The target was a DUF559 domain-containing protein from Pseudomonadota.

Target sequence: MDLKSWIKNNQEKFDSPYELMFVEKVLAFVEDLEIGTVQTQYEFYDLDGKRRFCDFVLQEGNIRIAIEIDGYDKRNTGQGMTHEDFIDWQRRQAALTAKGWHVLRFANRDVRDQPERCQRYIELLLQDQRSKNQHQANIVTQRITAHVKVALTHGVQHDFRTYYQTLDRQAQI

Starting minibinder sequence: GEIVYLSKKEVINSLIQFVEQILEDNKNGKIKIESLEDLEKAIEIFIDPLKIMKEEGIISLDISEEELEKMKHYVLQ

A model of the two together, with the target as the first chain:
Amino acid sequence: MDLKSWIKNNQEKFDSPYELMFVEKVLAFVEDLEIGTVQTQYEFYDLDGKRRFCDFVLQEGNIRIAIEIDGYDKRNTGQGMTHEDFIDWQRRQAALTAKGWHVLRFANRDVRDQPERCQRYIELLLQDQRSKNQHQANIVTQRITAHVKVALTHGVQHDFRTYYQTLDRQAQI
Amino acid sequence: GEIVYLSKKEVINSLIQFVEQILEDNKNGKIKIESLEDLEKAIEIFIDPLKIMKEEGIISLDISEEELEKMKHYVLQ
Repeated sequence: MDLKSWIKNNQEKFDSPYELMFVEKVLAFVEDLEIGTVQTQYEFYDLDGKRRFCDFVLQEGNIRIAIEIDGYDKRNTGQGMTHEDFIDWQRRQAALTAKGWHVLRFANRDVRDQPERCQRYIELLLQDQRSKNQHQANIVTQRITAHVKVALTHGVQHDFRTYYQTLDRQAQI
Repeated sequence: GEIVYLSKKEVINSLIQFVEQILEDNKNGKIKIESLEDLEKAIEIFIDPLKIMKEEGIISLDISEEELEKMKHYVLQ
């Protein structure tokens, strides 16, 4: 799915101009991002059953990133959020984190004025998570390859479960 | 420990790298691959542990068994 098609399918869900701005100024430039992995207005439930919607989630295999675009003073009072807004904001964060999401939060002003900063944090997190997946995959396949080479060299079928279980904990992962 | 995730791309790349290593070892005299059947057997021995580890919940494979069998034959061509 290309970016224009994604926007056409999703922009009616946006609550403010900052979500579209985030897509056009930030997500569009994130290196190696498949836009089809991005969902907007992602439904989740809090402890008390409160229905909530996350602005964006990115799901690439086992990588789960939740992204919130936050306004500081949406009432334009000069005082920012109320105590109840602050508590609600904290509960949203806790709920997402408890469900296993990596949470990134970007202020509306950063999306507008510093989009490359937002982009860089997304890229750093993706790079970190992809590198961890690649490292673990390499360890598993190297162990399998070692097992196969022993079997082929000596003509002996080693029990893979026994071979795997004799490795130390860290090498098994 | 966390379940190790392997994407379809990672499985494909791992299988390609395995075949390249086996062929290099054969060239260097470390193992003997004398036929396409020998190579096919080596590939099956590589794939079987992945299936076992998936069954045991040690890894998560983002590839179906049908796709895995297709790749086994693709790599042999």

None of these binders was made or tested, and all structures and binding effects are computed predictions.

The first variant combined p.Leu6Phe and p.Pro49Gln, and it was predicted to bind better than the starting design. In the binder's first strand, Leu6 had rested against target Ala137, and the larger phenylalanine also reached Val140. In the second helix, Gln49 kept proline's contact with target Ile144 but not with Phe160. Fuller nonpolar coverage may have helped, as may removing a proline, which cannot donate a helical hydrogen bond. Both replacements were kept, and this variant became the parent.

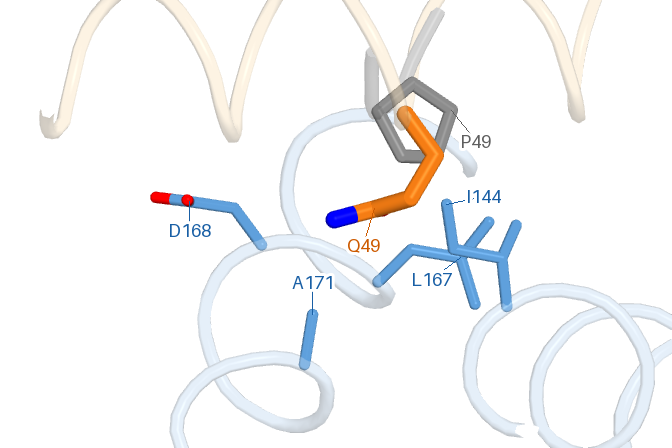
The p.Pro49Gln site near target Ile144, Leu167, Asp168 and Ala171, with the old side chain gray, the new one orange and target residues blue. Only one of the repeated predictions is pictured each time, with dashes for its possible hydrogen bonds; some don't hold up in repeat predictions, and the text doesn't count them.

With p.Phe18Arg and p.Glu56Tyr, predicted affinity was far lower. Phe18, in the binder's first helix, had lain against target Thr145 and Val148, while Glu56 sat near the like-charged target Asp168. The variant could not be placed reliably on the target, so its contacts were unknown. Putting a charge on a largely nonpolar patch was a plausible cause, although the tyrosine could not be excluded. The parent was retained.

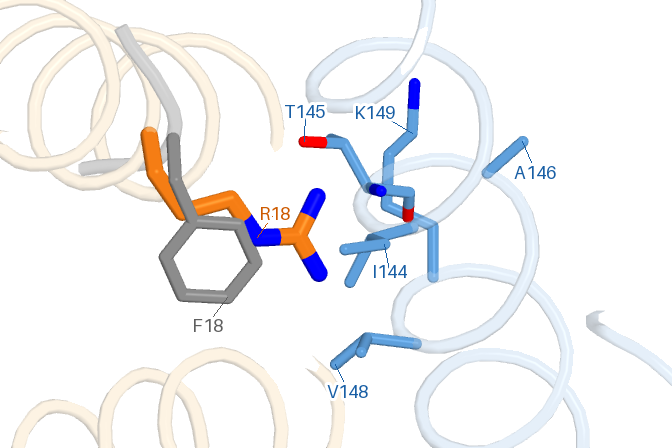
The p.Phe18Arg replacement laid onto the parent's pose, near target Ile144, Thr145, Val148 and Lys149.

The pairing of p.Glu10Gln and p.Ser14Ala, both in the first helix, was computed to be favorable. Glu10 had leaned on target Ala137, whereas Gln10 hydrogen-bonded to Asn133 and Gln134. An amide can both donate and accept hydrogen bonds, which suits such partners. Ala14 gave up serine's hydrogen bond to target Thr141 but still nestled against it. Backbone hydrogen bonds also appeared from binder Ile3 to target Asn62 and from binder Tyr5 to target Asn133. Both replacements entered the parent.

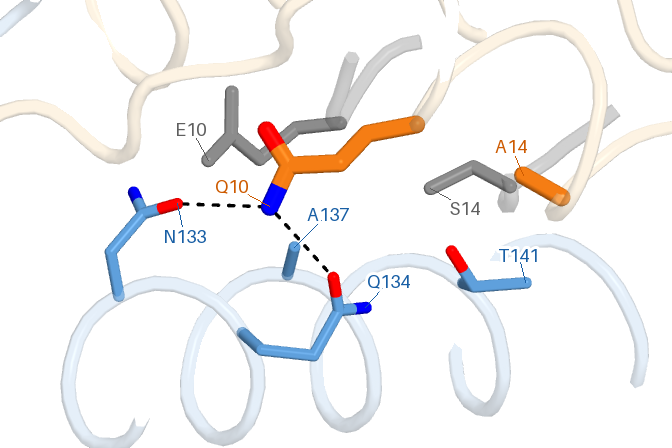
The p.Glu10Gln and p.Ser14Ala sites with target Asn133, Gln134, Ala137 and Thr141.

A variant carrying p.Gln10Arg and p.Gln49Leu ranked lower and was set aside. Arg10 kept the hydrogen bond to target Gln134 but lost the one to Asn133. Leu49 traded a hydrogen bond with target Tyr164 for broad contact with Ile144, His147, Phe160, Tyr164 and Ile173. The backbone hydrogen bonds of binder Ile3 and Tyr5 disappeared, suggesting that the added nonpolar contact did not repay the polar losses.

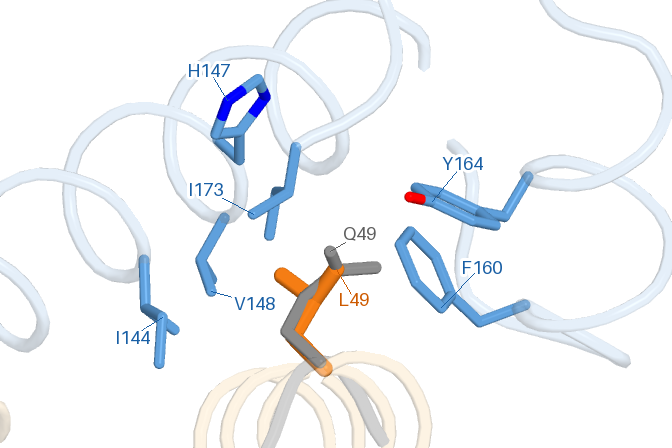
The p.Gln49Leu site among target Ile144, His147, Val148, Phe160, Tyr164 and Ile173.

Together, p.Tyr5Gln and p.Phe46His were expected to reduce affinity greatly. Gln5 preserved the strand's contacts with target Gly61, Asn62 and Asn133, and added a hydrogen bond to the Asn62 backbone. In the binder's second helix, Phe46 had covered target Ile144 and Val148, but histidine met only Ile144. A smaller, more polar ring probably suited these hydrocarbon side chains poorly, though losing the tyrosine may also have mattered. Neither replacement was kept.

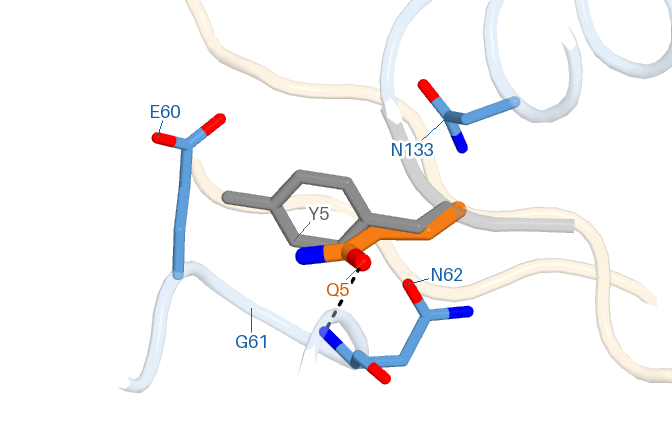
The p.Tyr5Gln site beside target Glu60, Gly61, Asn62 and Asn133.

Introducing p.Phe6Leu and p.Met53Leu left predicted affinity about the same. Leu6 still touched target Ala137, and Leu53, in the second helix, still touched Ile144, but both withdrew from Val140. Those contacts were apparently dispensable here, which cautioned against crediting Phe6 alone for the first variant's gain. The parent stayed as it was.

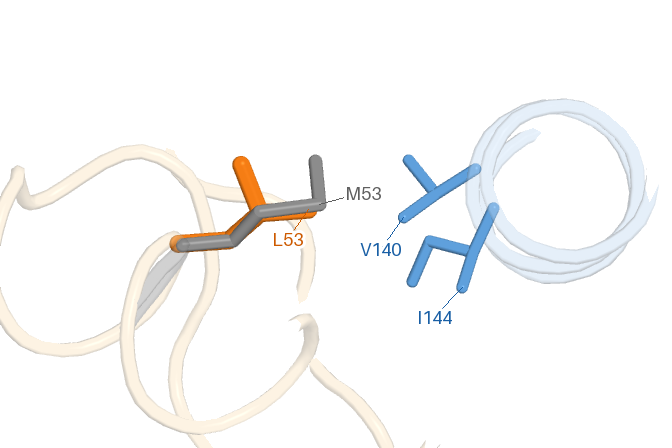
The p.Met53Leu site with target Val140 and Ile144.

Next came p.Phe6Val with p.Phe18Val, a pair predicted to bind worse. Val6 only grazed target Ala137 and no longer reached Val140, while Val18 remained against Thr145 and Val148. The backbone hydrogen bonds of binder Ile3 and Tyr5 were lost. Valine offers much less surface than phenylalanine and is less at home in a helix, so either site could have been responsible. Both phenylalanines stayed in the parent.

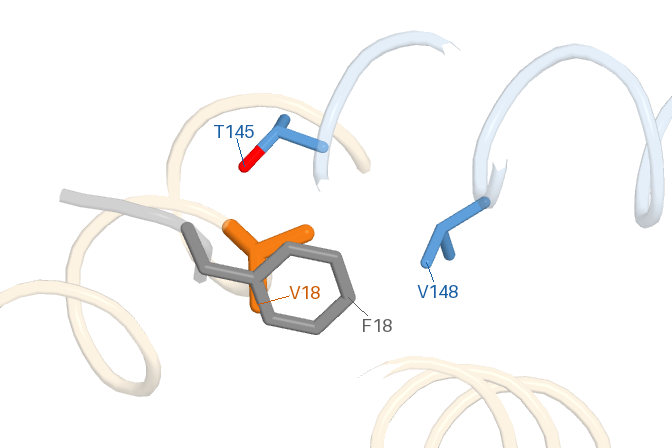
The p.Phe18Val site against target Thr145 and Val148.

The replacements p.Tyr5Arg and p.Gln21Arg were computed to be unfavorable and were dropped. Arg5 stayed beside target Gly61 and Asn62, but its backbone hydrogen bond moved from Asn133 to Asn62, and binder Gln10 lost its bonds to target Asn133 and Gln134. In the first helix, Arg21 touched target Thr145 as glutamine had, while bringing a positive charge near Lys149. Both repulsion and the disturbed polar network were possible explanations.

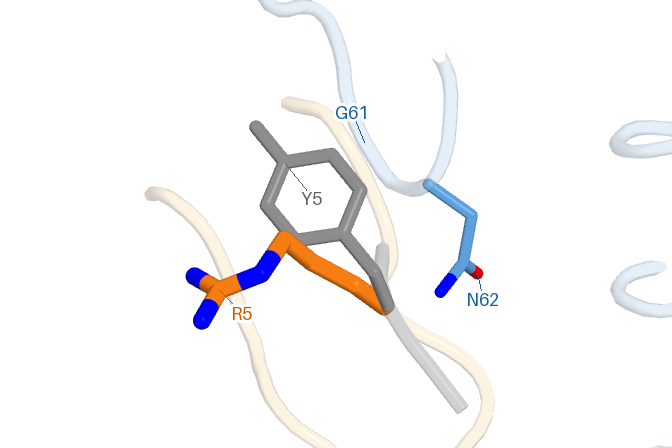
The p.Tyr5Arg site next to target Gly61 and Asn62.

When p.Leu50Tyr was joined with p.Ile59Pro, the variant ranked far lower. Tyr50, in the second helix, kept leucine's contact with target Ile144 and added a hydrogen bond to Thr141. In the binder's second strand, Ile59 had rested on target Val140, but proline made no lasting contact, and binder Met53 also left Val140. Proline may have distorted the strand, or tyrosine may have crowded the interface. The parent was unchanged.

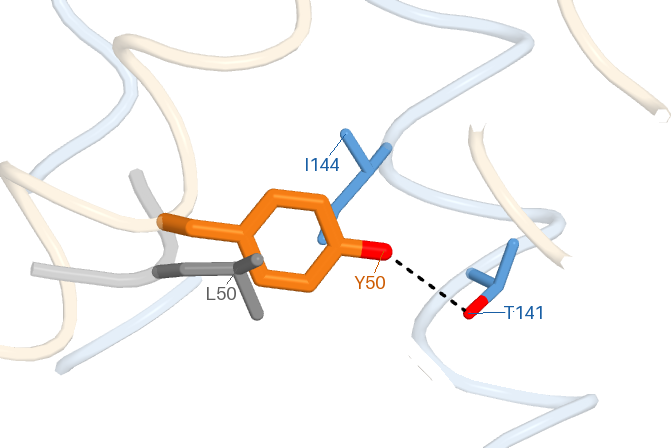
The p.Leu50Tyr site with target Thr141 and Ile144.

Predicted affinity was much lower with p.Gln21Arg and p.Phe46Leu, so neither was adopted. Arg21 again lay against target Thr145. Leu46 held on to target Ile144 but missed Val148, and binder Ala42 and Ile59 parted from target Leu152 and Val140, respectively. Since leucine is nonpolar, this hinted that position 46 needed the size or shape of phenylalanine as well as its hydrophobicity, although Arg21 could have shared the blame.

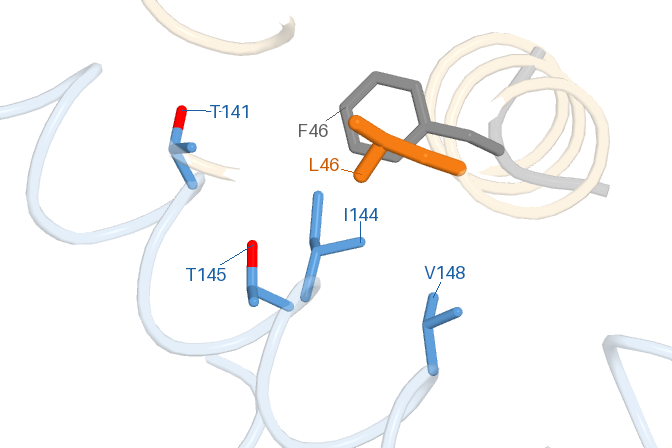
The p.Phe46Leu site facing target Thr141, Ile144, Thr145 and Val148.

The combination of p.Ile22Val and p.Leu50Arg was expected to reduce affinity. Ile22, in the first helix, had only brushed target Lys149 and Leu152, and the shorter valine had no consistent partner. Arg50 still lay on target Ile144, so the contacts explained little. A charged group may have been costly on that nonpolar surface, where the tyrosine variant had also fared poorly. The parent kept Ile22 and Leu50.

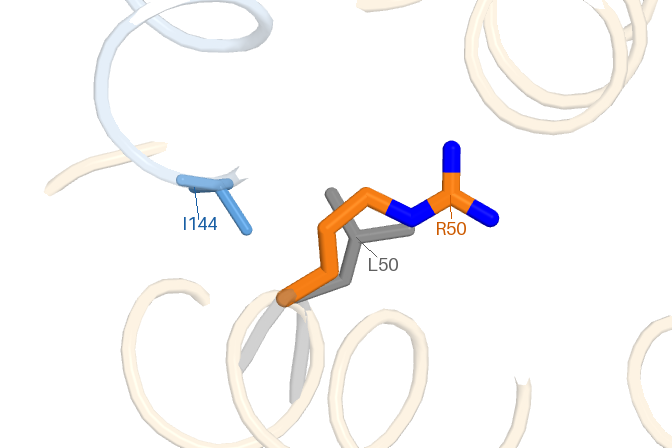
The p.Leu50Arg site beside target Ile144.

A variant with p.Ile3Pro and p.Ile59Val was predicted to bind better. Pro3, in the loop before the first strand, preserved the backbone hydrogen bond to target Asn62, and binder Glu2 took over from Tyr5 in resting against that residue. Val59 touched target Val140 just as isoleucine had. These small shifts did not clearly explain the gain, but proline may have stiffened the loop, and valine is well suited to strands. This variant became the parent.

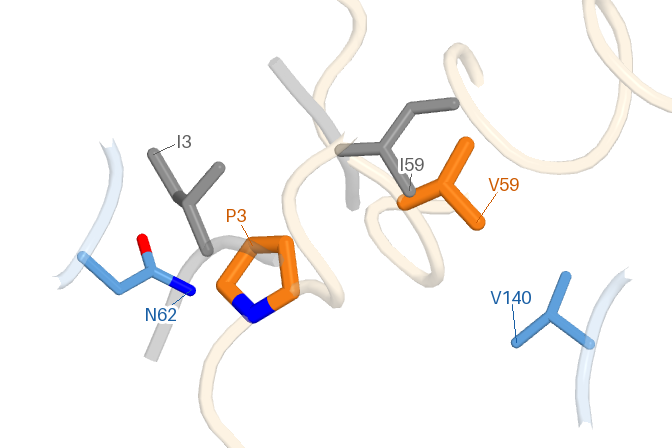
The p.Ile3Pro and p.Ile59Val sites with target Asn62 and Val140.

For p.Phe6Tyr with p.Glu56Met, the computed effect was strongly unfavorable. Tyr6 kept the ring against target Ala137 and Val140 and added hydrogen bonds to the Ala137 backbone and to Thr141. Met56 reached target Tyr164, whereas Glu56 had lacked a regular partner. However, binder Pro3 lost its hydrogen bond to target Asn62, and binder Tyr5 and Gln10 lost theirs to Asn133. Accommodating the hydroxyl may have displaced the strand. The variant was discarded.

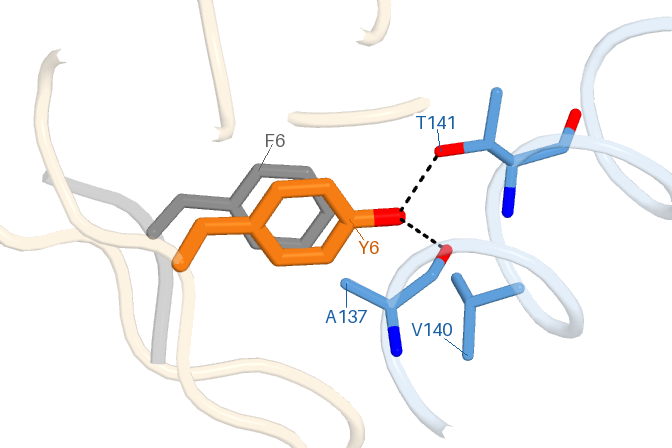
The p.Phe6Tyr site with target Ala137, Val140 and Thr141.

With p.Glu2Gln and p.Asp25Glu, the design ranked about level with the parent, which was retained. Gln2 rested on target Asn62 as glutamate had, suggesting that this contact did not need a negative charge. In the first helix, Glu25 preserved aspartate's salt bridge to target Lys149 and also lay along that side chain. Either acid seemed able to serve.

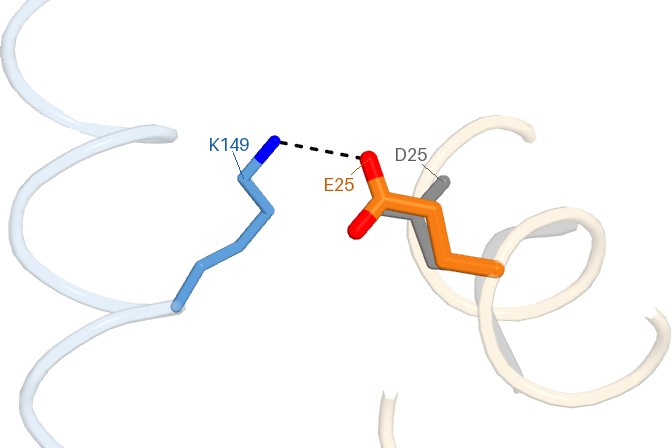
The p.Asp25Glu site opposite target Lys149.

The variant bearing p.Phe46Leu and p.Met53Leu was predicted to bind far worse and was not kept. In this parent, Phe46 contacted target Thr141 and Ile144, whereas leucine contacted Ile144 and Val148. Leu53 only skimmed target Val140 and Ile144, which methionine had covered. Because p.Met53Leu had been tolerated in another pairing, the loss of Phe46 was the likelier cause, though shrinking both neighbors may have compounded it.

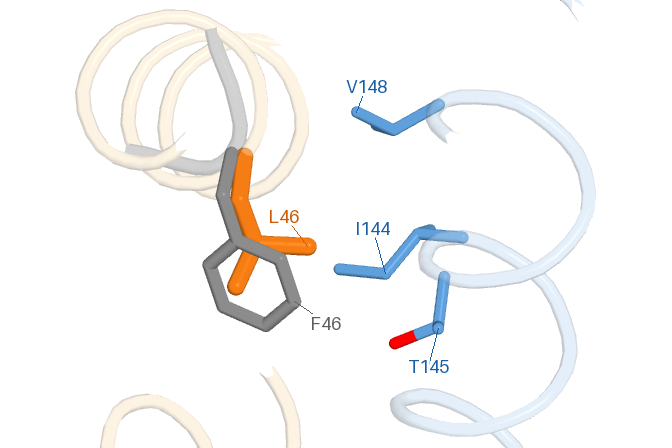
The p.Phe46Leu site near target Ile144, Thr145 and Val148.

Combining p.Glu2Lys and p.Tyr5Lys gave a much lower predicted affinity. Lys2 lost glutamate's contact with target Asn62. Lys5 touched target Gly61 and Asn62, but lacked the backbone hydrogen bond that Tyr5 had made to Asn133. A flexible, charged side chain may have positioned the strand less well than an aromatic ring. The parent stood.

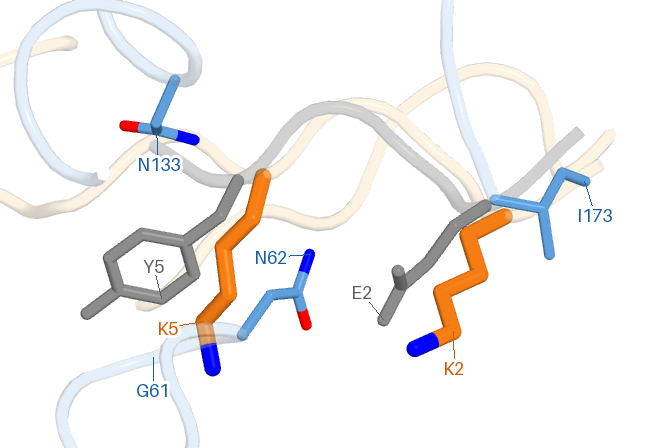
The p.Glu2Lys and p.Tyr5Lys sites with target Gly61, Asn62, Asn133 and Ile173.

Paired with p.Gln49Ala, p.Tyr5Lys yielded a variant that ranked lower and was not adopted. Lys5 stayed on target Gly61, but its backbone hydrogen bond switched from Asn133 to Asn62, as with arginine. Gln49 had touched target Ile144 and Phe160, and alanine reached only Phe160. Binder Leu50 and Met53 also left target Ile144 and Val140, respectively, so both regions may have contributed.

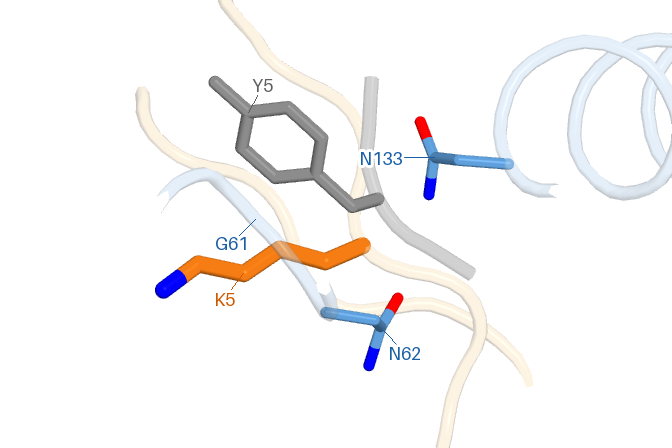
The p.Tyr5Lys site near target Gly61, Asn62 and Asn133.

The best design was the parent established by p.Ile3Pro and p.Ile59Val, which also carried p.Leu6Phe, p.Glu10Gln, p.Ser14Ala and p.Pro49Gln. It ranked far higher than the starting design, and its interface was predicted with confidence.

Final sequence: GEPVYFSKKQVINALIQFVEQILEDNKNGKIKIESLEDLEKAIEIFIDQLKIMKEEGIVSLDISEEELEKMKHYVLQ

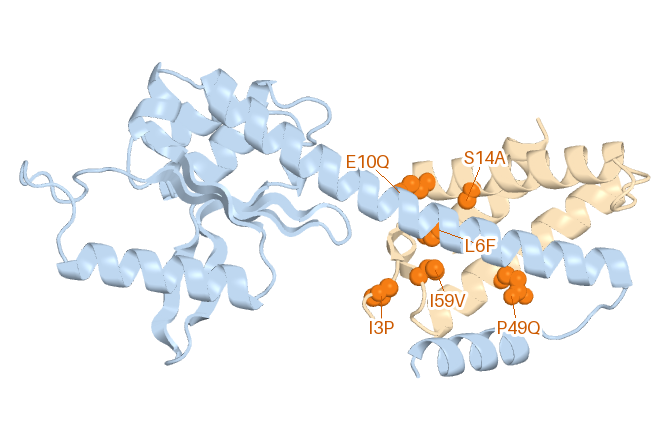
The whole final complex, with the target pale blue, the binder pale orange and side chains that differ from the start as orange spheres.

Since replacements always came in pairs, preferences at single positions remain inferences. The predictions favor nonpolar coverage of the target helix face formed by Ala137, Val140, Thr141, Ile144, Thr145 and Val148. On the binder, that means phenylalanine at 46 above all, phenylalanine at 18, leucine at 50, and phenylalanine or leucine at 6. Alanine at 14, methionine at 53 and valine at 59 complete the cover, with glutamine at 49 against target Ile144 and Phe160.

At the edges, the predictions favor binder Pro3 and Tyr5 making backbone hydrogen bonds to target Asn62 and Asn133, respectively, binder Gln10 bonding to target Asn133 and Gln134, and an acid at binder position 25 facing target Lys149. They disfavor smaller side chains at binder position 46, positive charges at 5, 18, 21 or 50, tyrosine at 6 or 50, and proline in the second strand. Extra contacts gave no predicted benefit when they came at the cost of the hydrogen bonds to target Asn133.